Engineer: What is the target, and where does the binder sit?

Analyst: It is a phosphoribosyltransferase from Gammaproteobacteria. The site spans loops, helices and short stretches of strand, and a 64-residue minibinder lies against it. Structures and outcomes alike are computed predictions, with nothing measured in a lab.

Engineer: The target sequence is: MRSFTDRKEAGELLAQAINEHLSQMHQLAPENPNILVLALPRGGVPVAAPVAQKLGAELDLMIVRKLGLPWHPELAMGAITTGDIRILNDDVISMNGVTDNEIEQVEQREKLELARRESAYRQDRPLPSIQDRTIILVDDGIATGATMLAAIEGVRRQHPKEILVGTPVAPAVVVEDLKRKVDAVICLSTPIDFYAIGRWYNDFSQTTDEEVHQLLGEAWHT

The starting binder is: MKLSSEKFELEIKENGDLIFTFARDATIEDAFKAGFIAENYYEKHGIPNFPFRKEGNKWIFSPL

The two are predicted to dock like this:
């Protein structure tokens, strides 16, 4: 059983594995402006930062917000992502009698919250260009794969050259399922007794907004 | 409490467990939809780290 000390250590190990993968594909130079590393905040940021640094690649965020049913906001019917992308689970919507007007109202509220989160981290920095780039989506772990799949769909609609997924830990079945959706999945550990992401970290305390600001600031001012 | 999709039904237990029961012809896409619902549910309840397991045609999520 492998347990990471914290997200920083996991990210450093992930960076080595992604670097090796891309080197074998002859896709690396010392600086790689065609590669964009997108972290799923907050926990994905301390994992993604070493990845971007090792690759000499741009680091940015991919925010996913779920759209909850009007009557039960805790039960999702879709998502919105960075880049103004909306994804709907049409069968959930139709089977539960959700109207187009109700969807629009939920979407508008979540768009406001997405904008607040982006402004809090991004300030005045423009959104990164995704088109024709190699996109590496990174999170601190993948449990069901659902949030990562939403991020993948959000990125795909922006016409990247290719999409890779990197994570320190996930169930093997979820990794295999994601491999059908993207060009590669780099995962350091696929434990049989997965249970939950935090089991595989000695320190899995919540990543703070201050830590996110520091890591993005370092990446953006280098 | 229950929520239905074409390929699964969700039951939310009083203890916070989520039980998704999948139709025989459910696909990986249906499993992702179920995971999406579960992740949002626990996020809204302030439970960032939740176990899940698969038992036959069911996915069972439990709060820690």
């Amino acid at each position: 059983m492998r347990s990471f000390t914290d997200r920083k250590e996991a990210g450093e190990l992930l960076a080595q594995a992604i670097n090796e993968h891309l080197s074998q594909m002859h896709q690396l130079a010392p600086e790689n402006p065609n590669i964009l590393v997108l972290a799923l905040p907050r926990g994905g940021v301390p994992v993604a930062a070493p990845v971007a640094q090792k690759l000499g690649a741009e680091l940015d965020l991919m925010i996913v917000r779920k759209l909850g049913l009007p009557w039960h906001p805790e039960l999702a019917m879709g998502a919105i992502t960075t880049g103004d992308i909306r994804i709907l689970n049409d069968d959930v919507i139709s089977m539960n009698g959700v109207t187009d007007n109700e969807i629009e109202q939920v979407e508008q509220r979540e768009k406001l919250e997405l904008a607040r989160r982006e402004s809090a981290y991004r300030q005045d920095r423009p959104l990164p260009s995704i088109q024709d780039r190699t996109i590496i989506l990174v999170d601190d772990g993948i449990a069901t794969g659902a949030t990562m799949l939403a991020a993948i769909e959000g990125v795909r609609r922006q016409h990247p050259k290719e999409i890779l997924v990197g994570t320190p830990v996930a169930p093997a079945v979820v990794v295999e399922d994601l491999k059908r959706k993207v060009d590669a999945v780099i995962c350091l550990s696929t434990p049989i007794d997965f249970y939950a992401i935090g089991r595989w970290y000695n320190d899995f305390s919540q990543t703070t907004d201050e830590e996110v600001h520091q890591l993005l600031g370092e990446a953006w001012h280098t | 409490m229950k929520l239905s999709s074409e390929k699964f039904e969700l039951e939310i237990k009083e203890n916070g467990d989520l039980i998704f029961t999948f139709a025989r012809d459910a696909t990986i896409e249906d499993a992702f939809k179920a995971g999406f619902i579960a992740e949002n549910y626990y996020e809204k309840h302030g439970i960032p780290n939740f176990p899940f397991r698969k038992e036959g045609n069911k996915w069972i999520f439990s709060p820690l």

How do they meet?

Analyst: The binder's helix runs past the target's Lys66, its Pro73 to Ala76 loop and its Thr144 to Thr147 stretch. Binder strands reach the target's Thr144, Phe194 and Tyr195, while the binder's N-terminal end lies near the target's Leu75 and Asp91.

Engineer: Relative to the starting design, would F52L be expected to raise or lower binding?

Analyst: Neither; predicted binding is about the same, so the mutation is not kept. In a binder strand, Phe52 packs against the target's Ala143, Thr144 and Phe194, whereas leucine makes no lasting contact. The ring therefore seems dispensable.

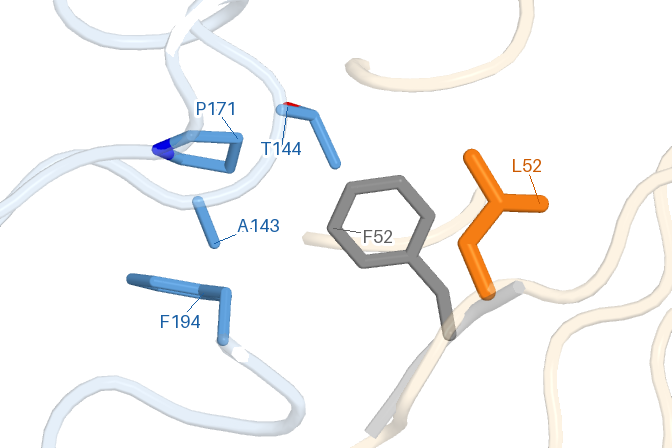
F52L beside target Ala143, Thr144, Pro171 and Phe194, with the old side chain gray, the new one orange and target residues blue. In every panel, a dashed line is a polar contact in that particular model; a bond that most other predictions lack is treated as absent in the text.

Engineer: Is predicted binding diminished in the E39A variant?

Analyst: Yes, diminished, and the variant is dropped. Glu39, on the binder's helix, forms a salt bridge with the target's Lys66 and hydrogen bonds to its Thr144 and Thr147, including the Thr147 backbone. Alanine's methyl group can do none of this, which may be why the complex cannot be modelled reliably.

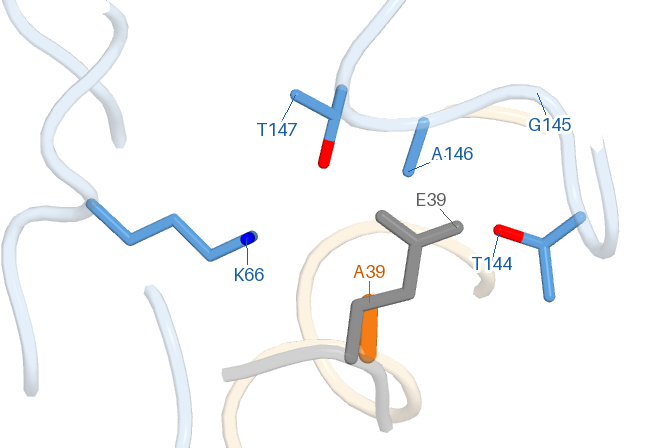
E39A with target Lys66 and Thr144 to Thr147.

Engineer: Are F8A, L10I and E43A together expected to increase affinity?

Analyst: No; a decrease is expected, so the starting design stays. The binder's strand residues Phe8 and Leu10 only graze the target's Val92 and Leu75, respectively, while its helical Glu43 pairs with the target's Lys66. The variant has no dependable placement. Losing that charge pair could matter, but so could disturbing the binder's fold.

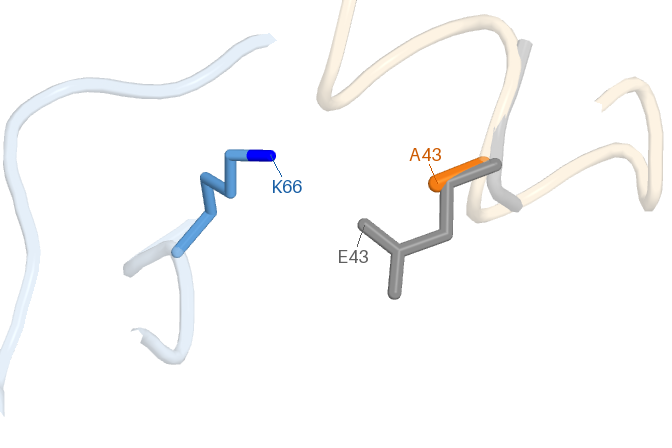
E43A with target Lys66.

Engineer: Does the P51A variant enhance binding in the predictions?

Analyst: Yes, predicted binding is greatly enhanced, making this the best design so far. Both proline and alanine at this strand position rest against the target's Tyr195. The binder's Asn49 gains contact with the target's Phe204, and its Phe50 with Ala143, though some contacts go, including Glu39's salt bridge. Proline restricts the backbone and lacks an amide hydrogen, so alanine may let the strand settle better.

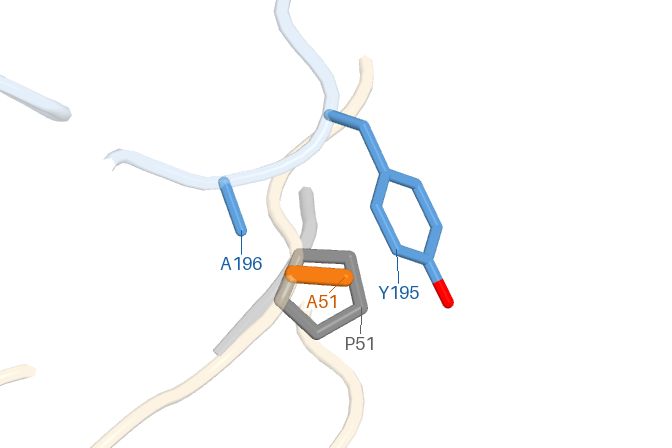
P51A with target Tyr195 and Ala196.

Engineer: Would I28W, F36E and K44R together be expected to raise or lower binding?

Analyst: Lower it, most likely, so they are discarded. All lie on the binder's helix. Position 28 moves from the target's Asp177 to Lys181, and position 44 loses a salt bridge to the target's Glu110. Glu36 hydrogen bonds to the target's Asn89 but gives up phenylalanine's packing on Ala79, Ala146 and Ala150. A charge in that largely nonpolar patch may be costly, though it is not tested alone.

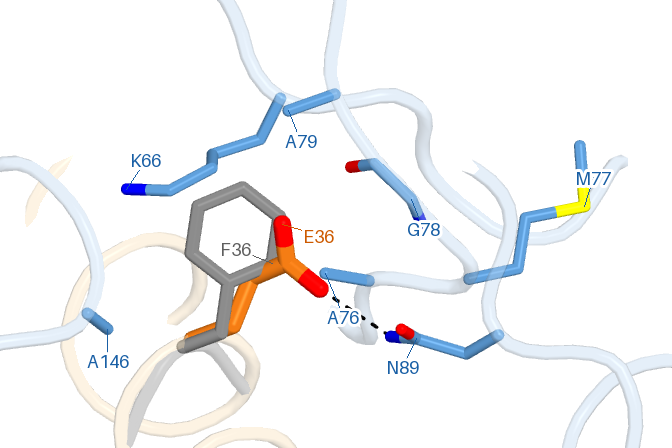
F36E with target Lys66, Ala76 to Ala79, Asn89 and Ala146.

Engineer: Is predicted binding diminished with S62T?

Analyst: No, predicted binding is essentially unchanged, and serine stays. Neither residue at this position in the binder's last strand holds a contact with the target, so an extra methyl group probably has little to act on.

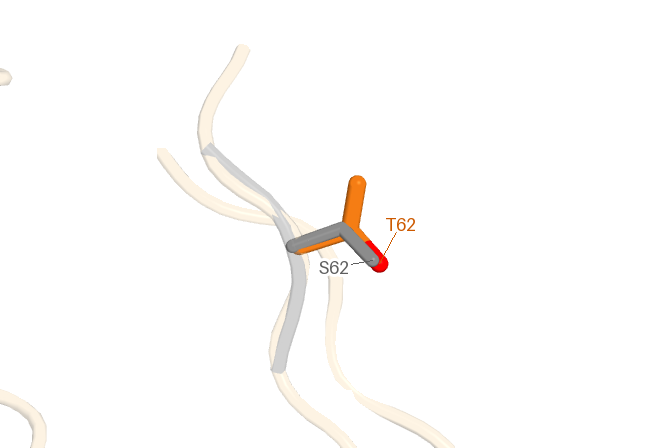
S62T, with no target residue near enough to draw.

Engineer: Is E43R expected to increase affinity?

Analyst: No; a large decrease is expected, and glutamate stays. The binder's Glu43 pairs with the target's Lys66, whereas arginine puts a positive charge near the target's Arg65. The binder's Glu39 regains its bridge to Lys66 but loses its bond to the Thr147 backbone. This basic patch seems to favor an acidic partner.

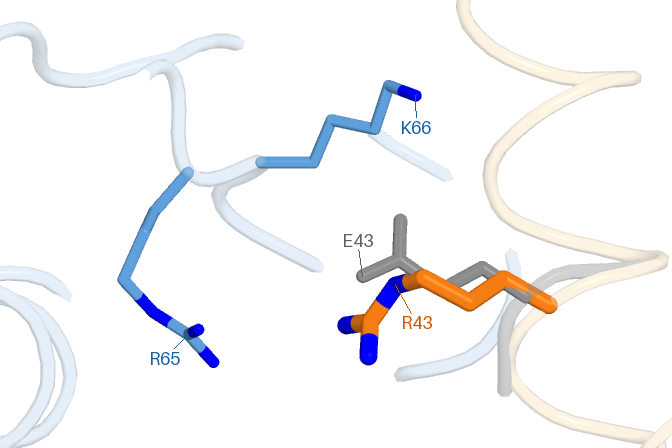
E43R with target Arg65 and Lys66.

Engineer: Does the I28N variant enhance predicted binding?

Analyst: No, predicted binding is about the same, so it is not adopted. At the start of the binder's helix, isoleucine packs against the target's Asp177, and asparagine hydrogen bonds to it instead. That bond may only repay the cost of displacing water.

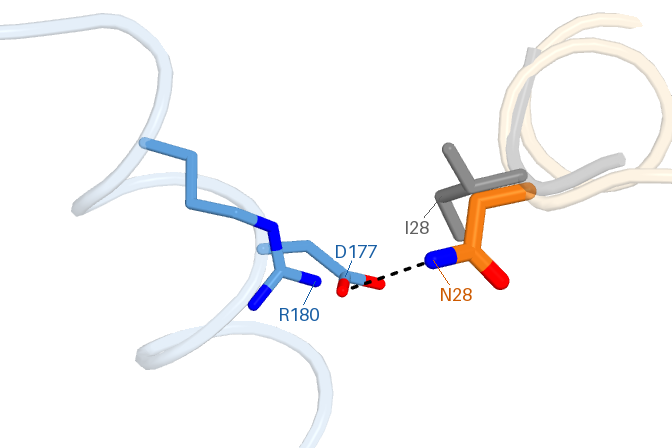
I28N with target Asp177 and Arg180.

Engineer: Would F52M be expected to raise or lower binding?

Analyst: Raise it, most likely, and this becomes the best design so far. With Ala51 in place, the binder's Phe52 shows only a backbone hydrogen bond to the target's Tyr195. Methionine keeps that bond and packs against the target's Ala143, Thr144 and Phe194. Its flexible, unbranched chain may fit where a rigid ring or the branched leucine tried earlier does less well.

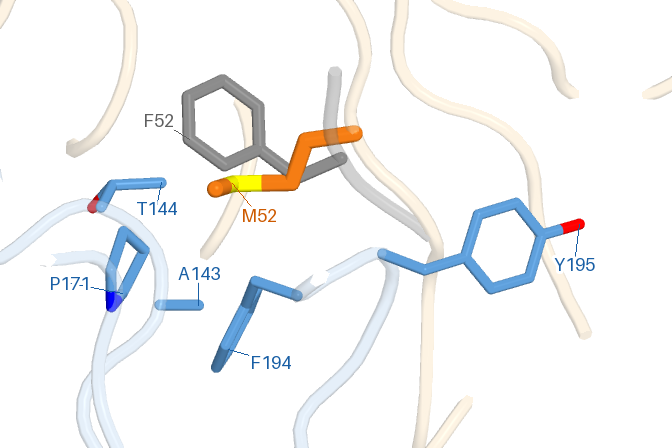
F52M with target Ala143, Thr144, Pro171, Phe194 and Tyr195.

Engineer: Is predicted binding diminished by I37R, E39D and P48L together?

Analyst: Yes, predicted binding falls sharply, and none is kept. On the binder's helix, Arg37 still touches the target's Leu75 and adds a hydrogen bond to its Ala76 backbone, while Asp39 retains glutamate's bonds to Thr144 and Thr147. In a binder loop, Leu48 meets the target's Gln206 as proline does. These contacts do not explain the drop, and no single mutation can be blamed.

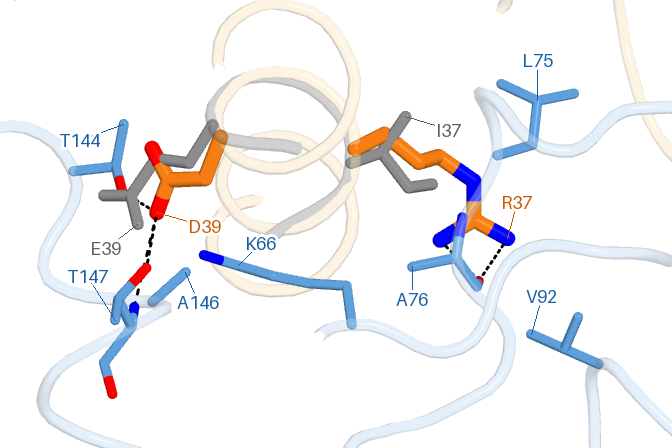
E39D and I37R with target Lys66, Leu75, Ala76, Val92, Thr144, Ala146 and Thr147.

Engineer: Is D25N expected to increase affinity?

Analyst: No; no change is expected, and it is set aside. This binder loop position has no stable contact with the target as either residue, so its charge seems to matter little.

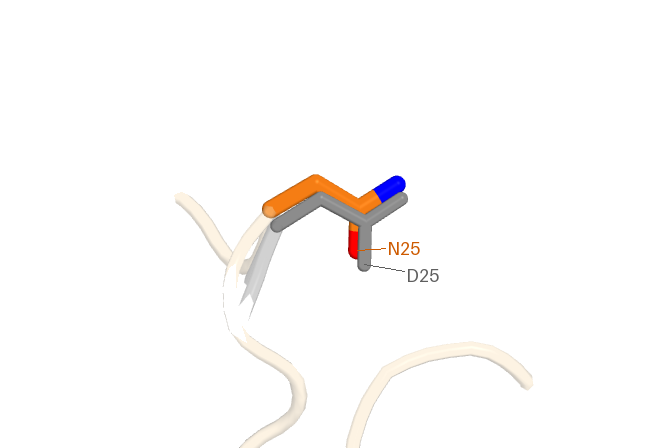
D25N, with no target residue in range.

Engineer: Does the K7A variant enhance predicted binding?

Analyst: No, predicted binding is much reduced, so lysine stays. In a binder loop, Lys7 makes no persistent target contact, and alanine only brushes the target's Asp91. The binder's Lys33 also loses its salt bridge to Asp91. The effect may be indirect, through loop shape or local charge, but the contacts leave its size unexplained.

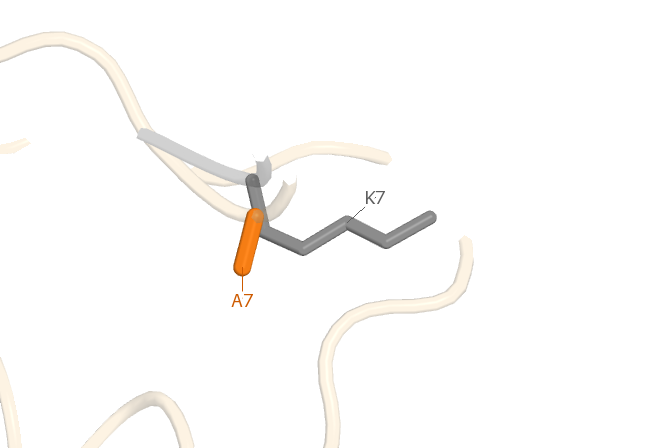
K7A, with no target residue close enough to show.

Engineer: Would I12V be expected to raise or lower binding?

Analyst: Neither; it would likely leave binding unchanged, and isoleucine stays. Ile12, in the binder's first strand, only skims the target's Leu75. The shorter valine loses that contact, which apparently contributes little.

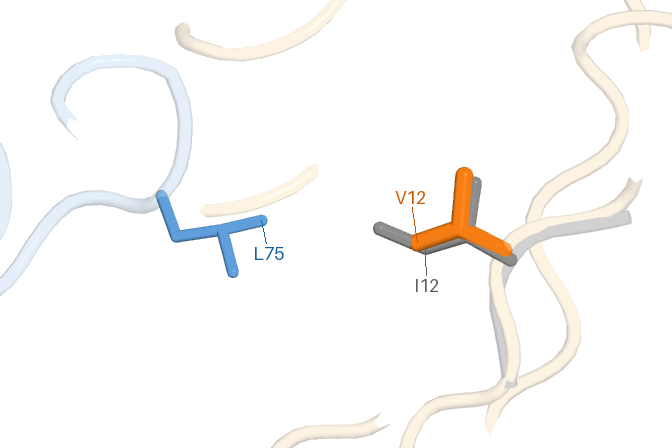
I12V with target Leu75.

Engineer: Is predicted binding diminished in the variant with M1T, I12F and A51Y?

Analyst: Yes, diminished, so all three are dropped. The binder's terminal Thr1 still meets the target's His72, its Phe12 packs more fully on Leu75, and its Tyr51 still lies against Tyr195. However, the binder's Leu3, Lys33 and Pro48 lose contacts with the target's Leu75, Asp91 and Gln206, respectively. The bulkier rings may displace other contacts, but the mutations cannot be separated.

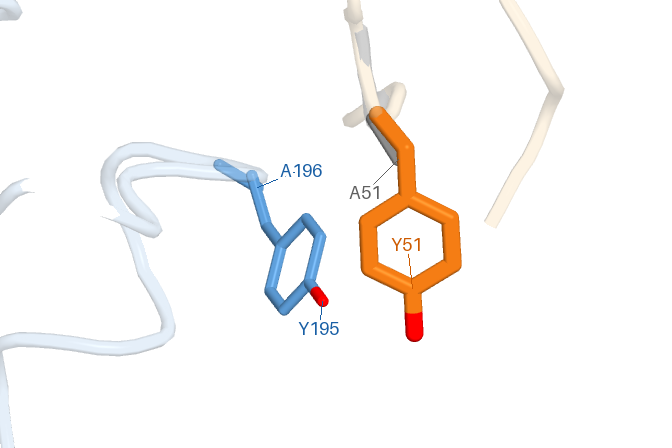
A51Y with target Tyr195 and Ala196.

Engineer: Is F36L expected to increase affinity?

Analyst: Yes, an increase is expected, making this the best design so far. On the binder's helix, leucine keeps phenylalanine's packing against the target's Lys66, Ala76, Gly78 and Ala146 but no longer reaches Ala79 or Ala150. The binder's Ile37 gains contact with Ala76. A smaller side chain that remains nonpolar may seat the helix more comfortably.

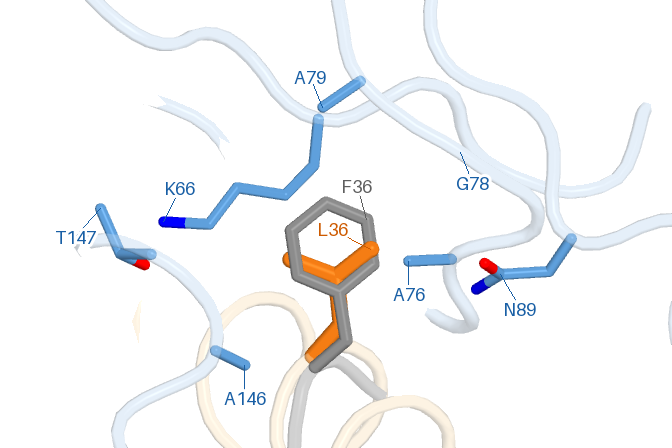
F36L with target Lys66, Ala76, Gly78, Ala79, Asn89, Ala146 and Thr147.

Engineer: Do E9I, K33I and N49D together enhance predicted binding?

Analyst: Yes, predicted binding improves, and all three join the best design so far. Binder strand position 9 has no lasting target contact either way. Helical Ile33 still packs on the target's Asn89 but gives up lysine's salt bridge to Asp91, which the binder's Glu6 now meets through a backbone hydrogen bond. Strand position 49 trades packing on the target's Phe204 for a hydrogen bond to its Gly198 backbone. The credit cannot be divided, but that salt bridge appears dispensable here.

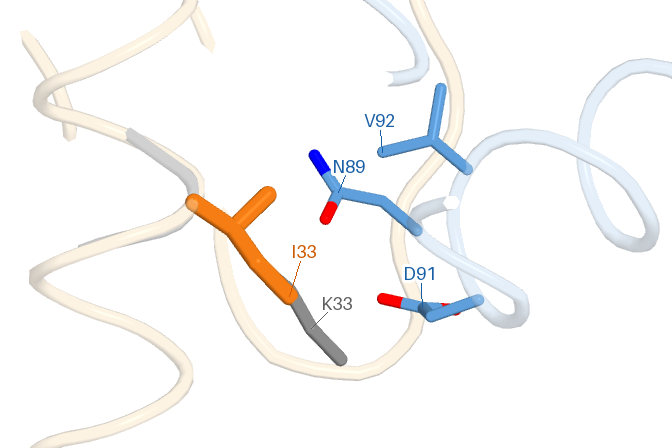
K33I with target Asn89, Asp91 and Val92.

Engineer: Would E39R be expected to raise or lower binding?

Analyst: Lower it greatly, most likely, so glutamate stays. The binder's Glu39 hydrogen bonds to the target's Thr144 and Thr147, whereas arginine only grazes Lys66, Ala143, Thr147 and Ile197. As with alanine, the loss suggests that this site needs a hydrogen bond acceptor, and a positive charge near Lys66 probably suits it poorly.

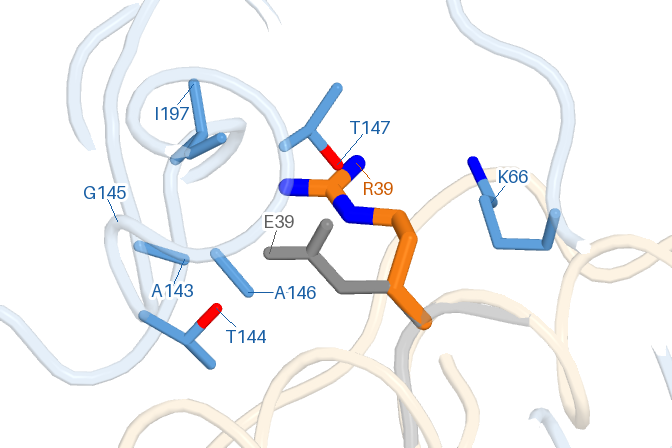
E39R with target Lys66, Ala143 to Thr147 and Ile197.

Engineer: Which design is best overall?

Analyst: The one carrying P51A, F52M, F36L, E9I, K33I and N49D. Its interface is confidently modelled, and its predicted binding is far better than the starting design's.

Its sequence is: MKLSSEKFILEIKENGDLIFTFARDATIEDAFIAGLIAENYYEKHGIPDFAMRKEGNKWIFSPL

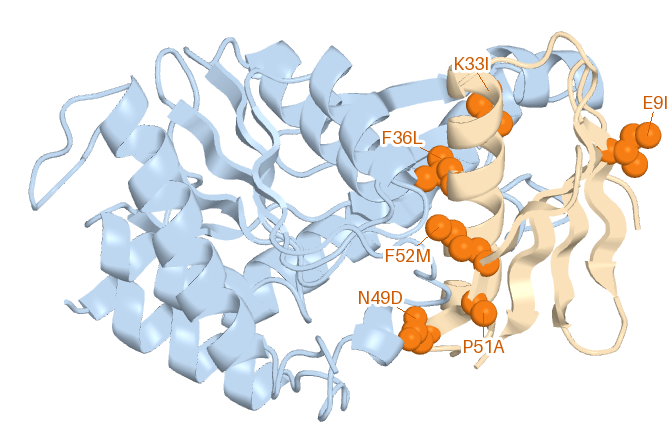
The final complex, target pale blue and binder pale orange, with side chains that differ from the start as orange spheres.

Engineer: What does this target want from a binder?

Analyst: The predictions favor two glutamates on the binder's helix: Glu39 for the target's Thr144 and Thr147, and Glu43 for its Lys66. They favor a medium nonpolar side chain, leucine, at binder position 36, against the target's Ala76, Gly78 and Ala146. In the strand beside the target's Phe194 and Tyr195, they favor a small alanine at 51 and a flexible methionine at 52. Ile9, Ile33 and Asp49 are supported only as a group, while binder positions 12, 25, 28 and 62 tolerate the single mutations tried without gaining from them.

The predictions argue against arginine at 39 or 43, alanine at 39 and proline at 51. They also argue against trimming the binder's Lys7 to alanine, even though it makes no steady contact with the target.